The target is adenylyl-sulfate kinase: MPERRGRGWAIWITGLPASGKSTIARGLARELTRMGIKVQVLESDELRRILTPNPTYTEEERDWFYHVMAWIGWLLVKNGVNVIFDATANRRAYRERARRLVGPDRFMEIYARCPLEVCMGRDRKGIYRLALEGKAKTVPGLQAPYEEPLEPDVVVDTSEMGPGECVKVVLKALLDRFYGGHPPGPLEGLKGP

The starting binder is a nanobody, numbered sequentially along its chain: QLQLVESGGGLVQAGGSLRLSCTASGSPSEMGWFRQGPGKEREFVASIFILLDLTYYADSVKGRFTISRDNAKNTLYLQMNSLKSEDTAVYYCAAITLGPDKELEDHWGKGTRVTVSS

Structure prediction before any mutation:
């Protein structure tokens, strides 16, 4: 049988705006890099600056945007680059499209769970404040729906755990899923001086 | 330049115990122990993945040796119990770091001798 040669994996970190997704994504990427694992974070705000510089946030635009984002992630994975999707992607269909493209055997969904009221208190980017002022109209969990994962691979309760603890939980699950429960550690295979 | 300083080696009777120490001068992602017995190739003994405190052991030492770490002192320990003559070796501390070129680098101590007398 033809084998998938050097395929990466992908994870999607979803949750409400201000749930701590980006903090977890950055921390996870840092630790993976320290382990010698090549990883690319795909962060939706940065991608929007290029793909939708004049965003409308309509459902049609979001569907298009997340389809492109998923496709970019798949291109990376098939070429041996591991991917962290850092995006709310408020509809399950957006995240599920990425799972289908990448392949379920190479994909994990991480739910950064945080109650709306706690997220609103954290509002570092001011997205909830802008919504309450009428200047943002499609904020997930407020004016637009947020569809929670039905069967997430990992749930981290960011209102109850610090970011470092959340990263450790996700990393352990990732190692179990994609690395047989062991870091892809060169130490055991070293020959020495 | 990560520095690894080993101590704790010596002569011990079979069935006895000994604890090795290794102090690191940096922030390795993984640390561990290797050994090289007389006329043998260097072999893996035990390691710890520091962030998650995950430990791994060679089959030959499982149940007898325990690897542990003191986070405050950046010190790795190997507690060796129920020692056998075949455990006689020079024991080396090893560590893995990420270098400035984003490639993994291995680091080695100079070794500490353990002799198990029958």
């Amino acid at each position: 049988m033809p084998e998938r040669r050097g395929r990466g994996w992908a994870i999607w970190i979803t949750g409400l705006p201000a749930s701590g997704k980006s903090t977890i994504a950055r921390g996870l990427a840092r630790e993976l890099t320290r382990m010698g694992i090549k990883v690319q974070v795909l962060e939706s705000d940065e991608l929007r600056r290029i793909l939708t510089p004049n965003p409308t946030y309509t459902e049609e635009e979001r569907d298009w945007f997340y389809h492109v984002m998923a496709w970019i992630g798949w291109l990376l994975v098939k070429n041996g680059v591991n991917v962290i999707f850092d995006a709310t992607a408020n509809r399950r269909a957006y995240r599920e499209r990425a799972r289908r493209l990448v392949g379920p055997d190479r994909f994990m969904e991480i739910y950064a769970r945080c109650p709306l009221e706690v997220c609103m208190g954290r509002d570092r980017k001011g997205i909830y404040r802008l919504a309450l002022e009428g200047k943002a109209k499609t904020v997930p969990g407020l004016q637009a729906p947020y569809e929670e994962p039905l069967e997430p691979d990992v749930v981290v309760d960011t209102s109850e755990m610090g970011p470092g603890e959340c990263v450790k939980v996700v990393l352990k699950a990732l190692l179990d899923r994609f690395y047989g429960g062991h870091p892809p550690g060169p130490l055991e295979g070293l020959k020495g001086p | 330049q990560l520095q690894l300083v080993e101590s704790g080696g010596g002569l011990v009777q079979a069935g006895g115990s000994l604890r090795l120490s290794c102090t690191a001068s940096g922030s390795p992602s993984e640390m561990g122990w290797f050994r090289q017995g007389p006329g043998k190739e260097r072999e893996f003994v035990a390691s710890i993945f520091i962030l998650l405190d995950l430990t791994y052991y060679a089959d030959s030492v499982k149940g007898r040796f325990t690897i542990s770490r003191d986070n405050a002192k950046n010190t790795l320990y190997l507690q060796m119990n129920s020692l056998k003559s075949e455990d006689t070796a020079v024991y080396y501390c090893a560590a893995i770091t990420l270098g400035p070129d984003k490639e993994l680098e291995d680091h080695w101590g100079k070794g500490t001798r353990v002799t198990v007398s029958s």

Every structure and binding outcome here is computed, and none has been measured.

How would predicted binding shift if the nanobody took on S27->T and L54->D? It would likely weaken. D54 turns packing against the target's K172 into a salt bridge, and T27's backbone hydrogen-bonds to target R34. However, binder Y56 loses its hydrogen bond to the target's G181 backbone, which may offset those gains.

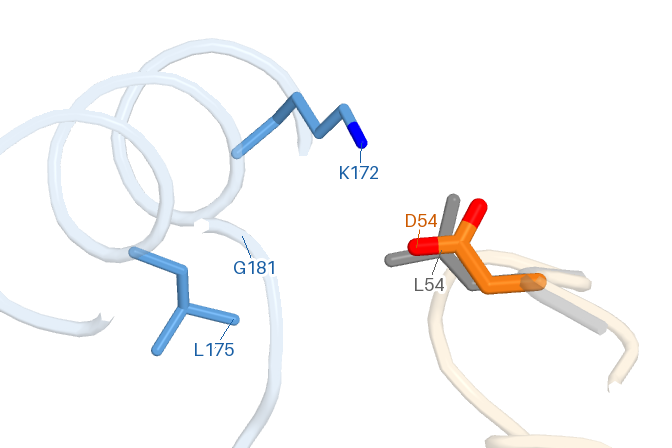
L54->D near target K172, L175 and G181, with the old side chain gray, the new one orange and target residues blue. Dashes in these pictures mark polar contacts in a single prediction; the text goes by what most predictions agree on, which may be fewer bonds.

What is the expected effect of G99->T? It should enhance binding, and this candidate becomes the working design. Neither residue holds a lasting contact with the target, so the benefit may be indirect, perhaps from a less flexible loop. Elsewhere, binder S29 gains a hydrogen bond to the target's R34 backbone.

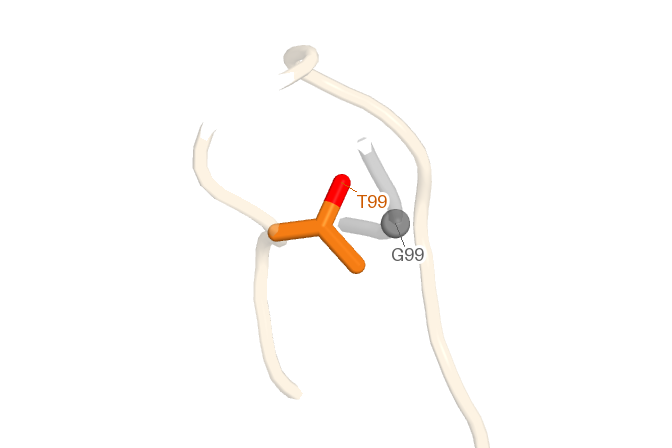
G99->T, with no target residue close enough to draw.

Does S29->K enhance binding? No, predicted binding falls sharply. Serine fits against target R34 and bonds to its backbone. Lysine may be too long for that spot, though the candidate cannot be placed reliably enough to tell.

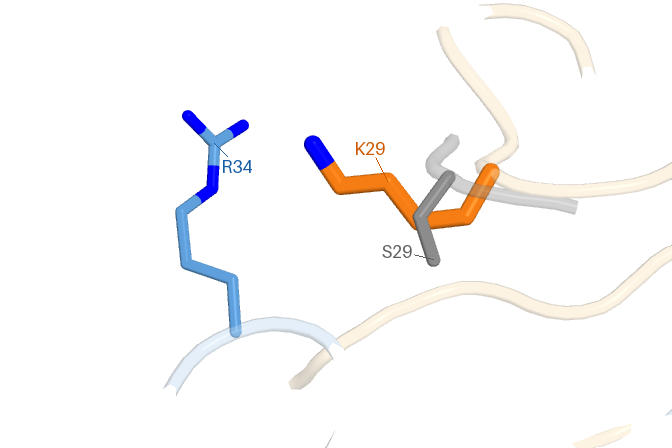
S29->K beside target R34.

How would modelled binding respond to I96->W? It would probably weaken greatly. Isoleucine rests on the target's hydrophobic P186 and L187. With tryptophan, no convincing complex emerges, suggesting that its large ring does not fit.

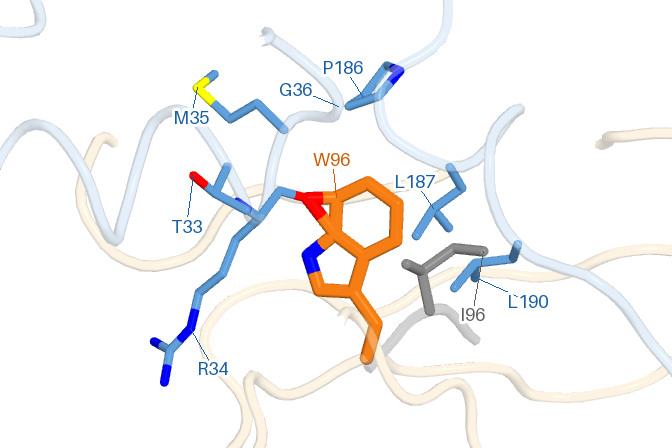
I96->W near target R34, P186, L187 and L190.

What should we expect from L54->M with L104->I? Much weaker predicted binding. M54 reaches target L175, but I104 keeps only P186 of leucine's two target partners, losing R34. Binder S29's hydrogen bond also disappears. Either replacement could be responsible.

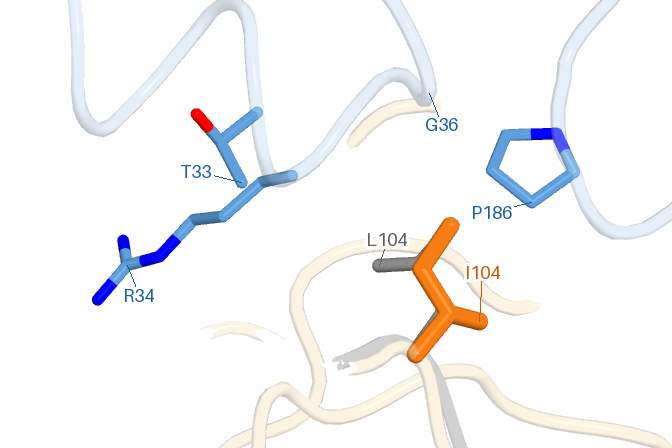
L104->I near target R34 and P186.

Do S29->T and L51->F improve binding? No, they are predicted to reduce it. F51 adds target V167 and L171 to leucine's contacts with E31 and K168, while T29 still touches target R34 but loses the hydrogen bond. The extra packing does not yield a better candidate.

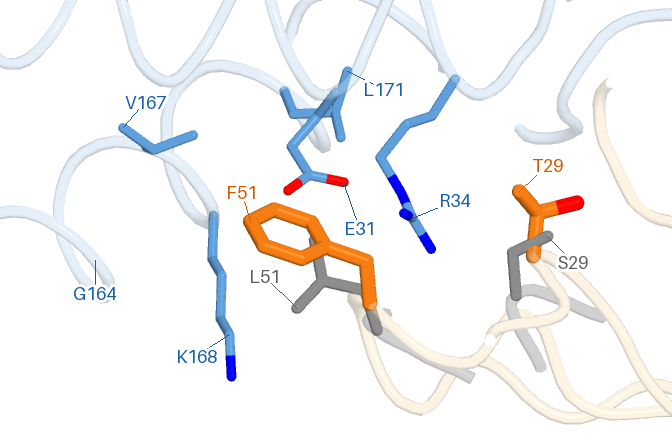
L51->F and S29->T with target E31, R34, V167, K168 and L171.

What would happen with L52->F and A95->V? Binding is expected to weaken. F52 spreads from target L171 to K168, K172 and L175 along the same helix, while V95 loses alanine's glancing contact with target L187. These contacts do not explain the decline.

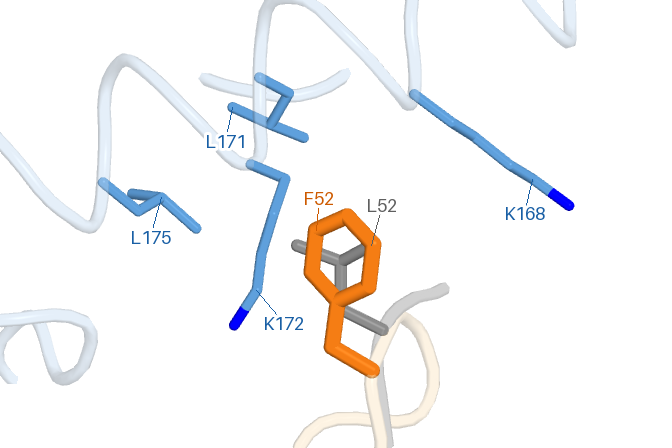
L52->F beside target K168, L171, K172 and L175.

What is the likely effect of S29->E with M31->Y? Binding is expected to diminish sharply. S29 bonds to target R34 and M31 grazes target L187, but the new candidate has no dependable placement. Crowding by the larger side chains is one possibility.

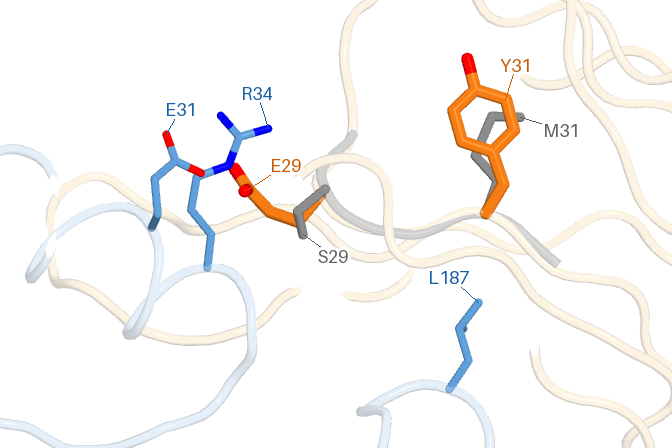
S29->E and M31->Y laid onto the earlier design's pose, with target E31, R34 and L187.

Does pairing T55->L with K102->N enhance binding? Yes, the prediction improves, and both join the working design. Position 55 keeps its backbone hydrogen bond to target H182, and 102 still only brushes target T33. Binder F49 and Y56 gain packing on target R34 and G185 respectively, while S29's hydrogen bond goes. The benefit may be indirect, and neither replacement can claim it alone.

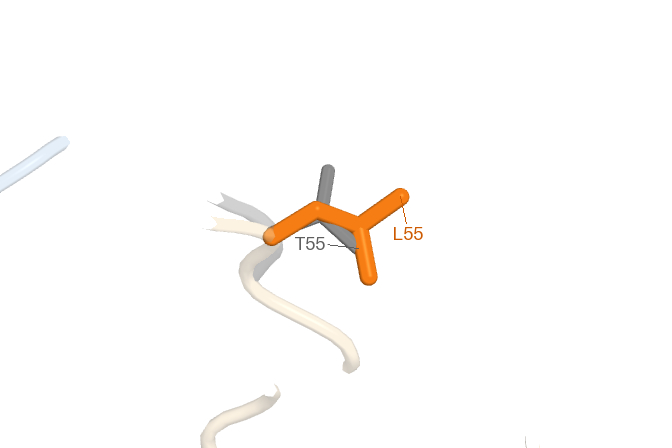
T55->L, with no target residue near enough to show.

How would L104->N shift computed binding? It would probably weaken. Asparagine hydrogen-bonds to the target backbone at T33 and R34 but gives up leucine's packing on target P186. That nonpolar contact seems to be worth more than the new bonds.

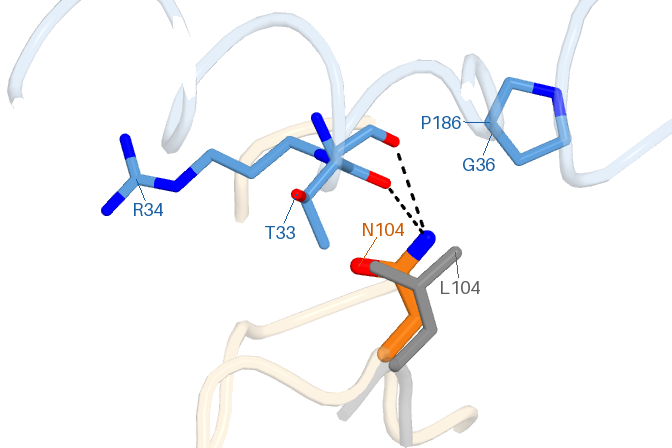
L104->N near target T33, R34 and P186.

What is expected of I96->V with N102->L? A large loss of predicted binding. The shorter valine retains target L187 but no longer reaches P186, which binder L104 also loses. L102 stays peripheral, making valine the likelier cause, though it is not tested alone.

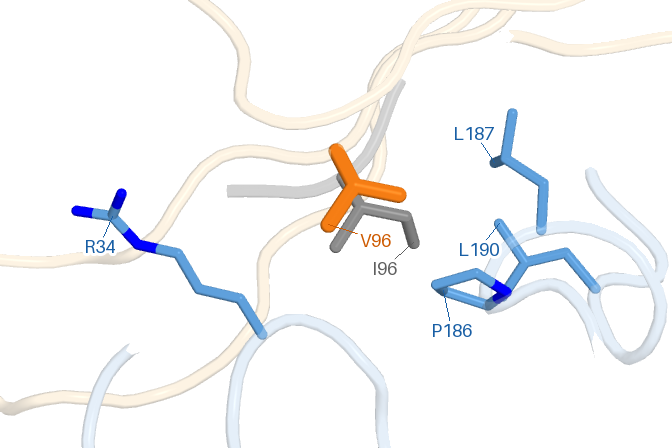
I96->V near target P186, L187 and L190.

Do S47->L and I96->M strengthen binding? No, modelled binding drops steeply. Both original residues sit against target L187, so changing them together may crowd it. The resulting complex is too uncertain to reveal new contacts.

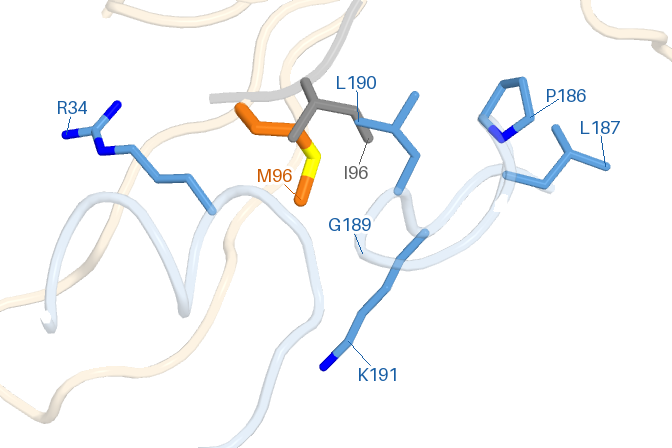
I96->M near target P186, L187 and L190.

How would the binder fare with L55->S and Y56->R? Its binding is predicted to weaken. R56 adds hydrogen bonds and a salt bridge to target E188, but lacks tyrosine's packing on target P184 and G185. S55 loses the backbone bond to target H182. An aromatic ring may suit this proline-rich loop better than a charge.

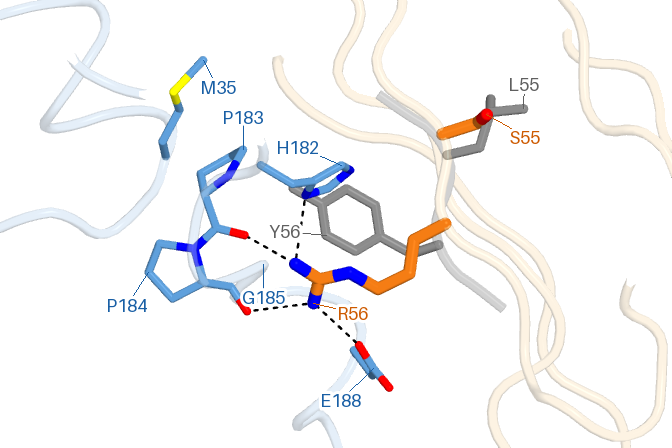
Y56->R and L55->S with target H182, P183, P184, G185 and E188.

What should I96->M with D106->T do? The pair is expected to enhance binding, and both enter the working design. Flexible methionine keeps target P186 and L187 and also reaches L190, which position 106 touches before and after. The replacements' shares cannot be separated, but this points to S47->L as the likelier problem in the earlier pairing.

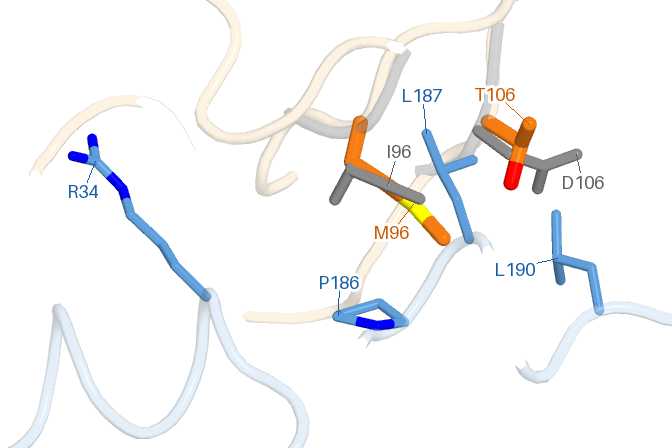
I96->M and D106->T with target P186, L187 and L190.

Does L98->D with L104->R enhance binding? No, it is predicted to reduce it greatly. D98 forms salt bridges with target R30 and R34 but loses leucine's packing on R30 and T33. R104 loses target P186, and binder M96 loses target L190. Charge pairing apparently cannot make up for that packing.

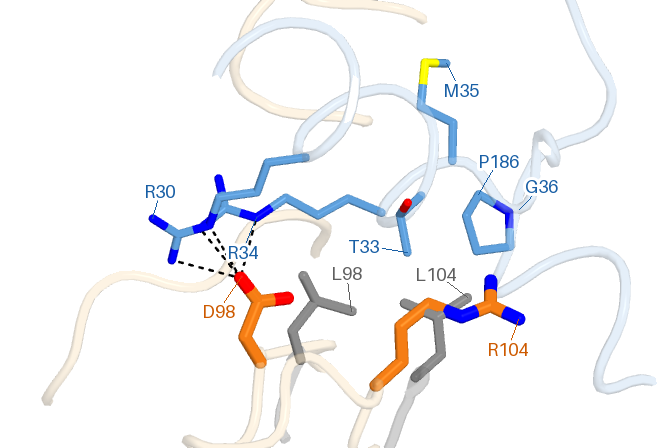
L104->R and L98->D with target R30, T33, R34 and P186.

How would M31->V and G32->I change predicted binding? It would probably become far weaker. Both original residues only skim target L187, and the candidate has no trustworthy bound arrangement. Adding a branched side chain where glycine has none may disturb the nanobody's fold or its binding face.

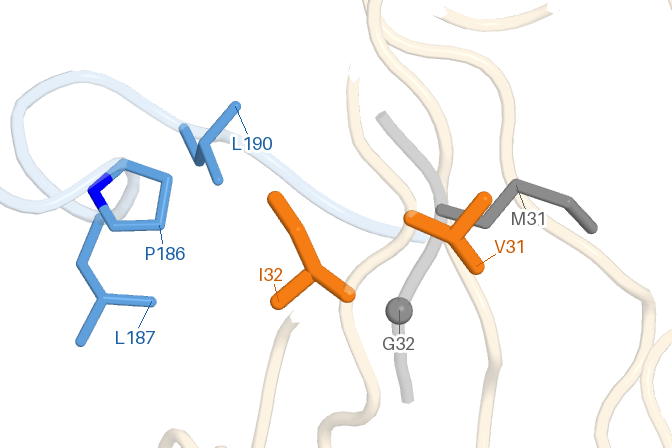
G32->I and M31->V near target P186, L187 and L190.

What is the expected effect of L52->I with L104->Q? Binding should diminish. I52 keeps target L171 and trades K168 for K172. Like asparagine before it, Q104 bonds to the target's R34 backbone but loses P186, again suggesting a preference for leucine's packing.

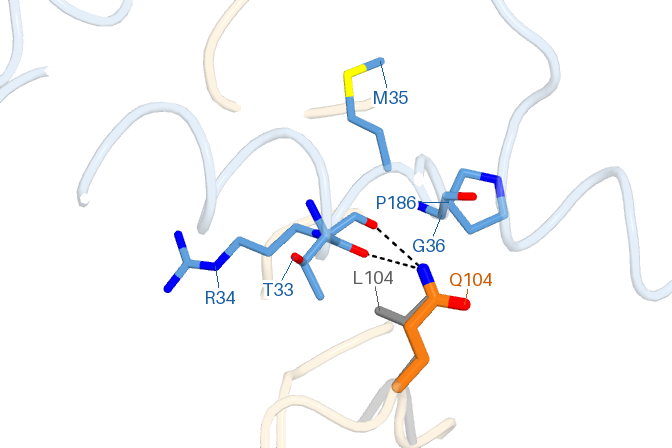
L104->Q near target R34 and P186.

Do E30->R and L54->I improve binding? No, computed binding is much weaker. R30 gains a salt bridge to target E188 and moves its hydrogen bond from the backbone of target L187 to that of P184. Position 54 shifts from target P183 to H182. Binder L55 and Y56 both lose their hydrogen bonds to that loop, which may explain the drop.

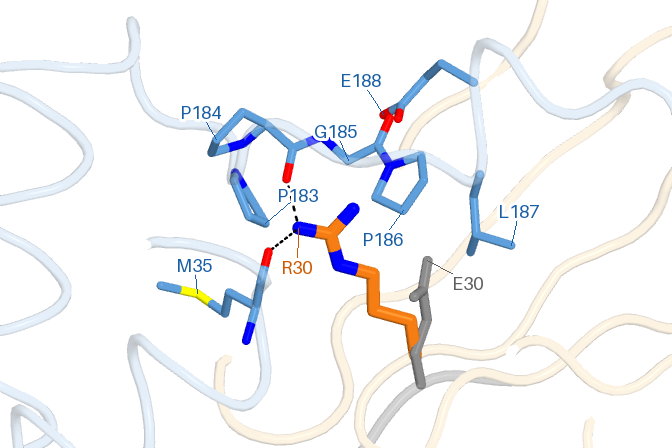
E30->R near target P183, P184, L187 and E188.

The best design overall carries T55->L, I96->M, G99->T, K102->N and D106->T, and is predicted to bind far better than the start: QLQLVESGGGLVQAGGSLRLSCTASGSPSEMGWFRQGPGKEREFVASIFILLDLLYYADSVKGRFTISRDNAKNTLYLQMNSLKSEDTAVYYCAAMTLTPDNELETHWGKGTRVTVSS

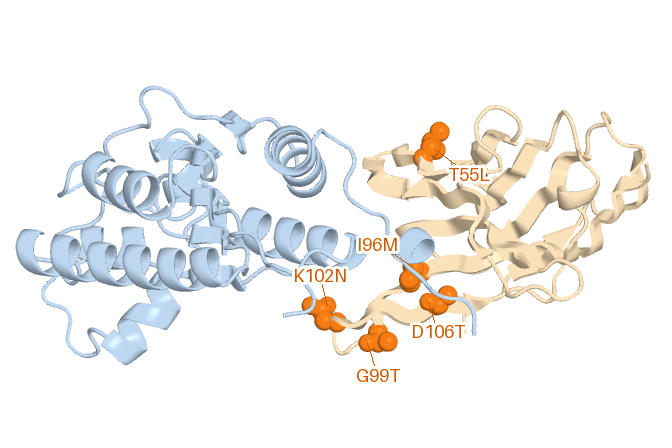
The final complex, with the target pale blue, the binder pale orange and side chains that differ from the start as orange spheres.

The predictions favor a snug, largely hydrophobic fit around the target's P186, L187 and L190. Binder F34, F44, S47, A94 and M96 gather around L187, E30 bonds to its backbone, and T106 touches L190. Position 96 does best with methionine, in the company of T106, while candidates with tryptophan or valine fare much worse.

On the target helix bearing R30, T33 and R34, the favored binder has leucines at 98 and 104, the latter bridging target R34 and P186. Binder F49 covers target R34 and M35, while L51 and L52 meet the helix bearing K168 and L171, where larger rings bring no evident benefit. Along the target loop from H182 to G185, the predictions favor aromatic Y56 and a backbone hydrogen bond from binder position 55. Threonine at 99 helps without steady contact of its own.

The predictions argue against enlarging binder S29, G32 or S47, although the last two are changed only in pairs. They also disfavor trading nonpolar packing for polar bonds: every candidate whose replacements add a salt bridge has weaker predicted binding.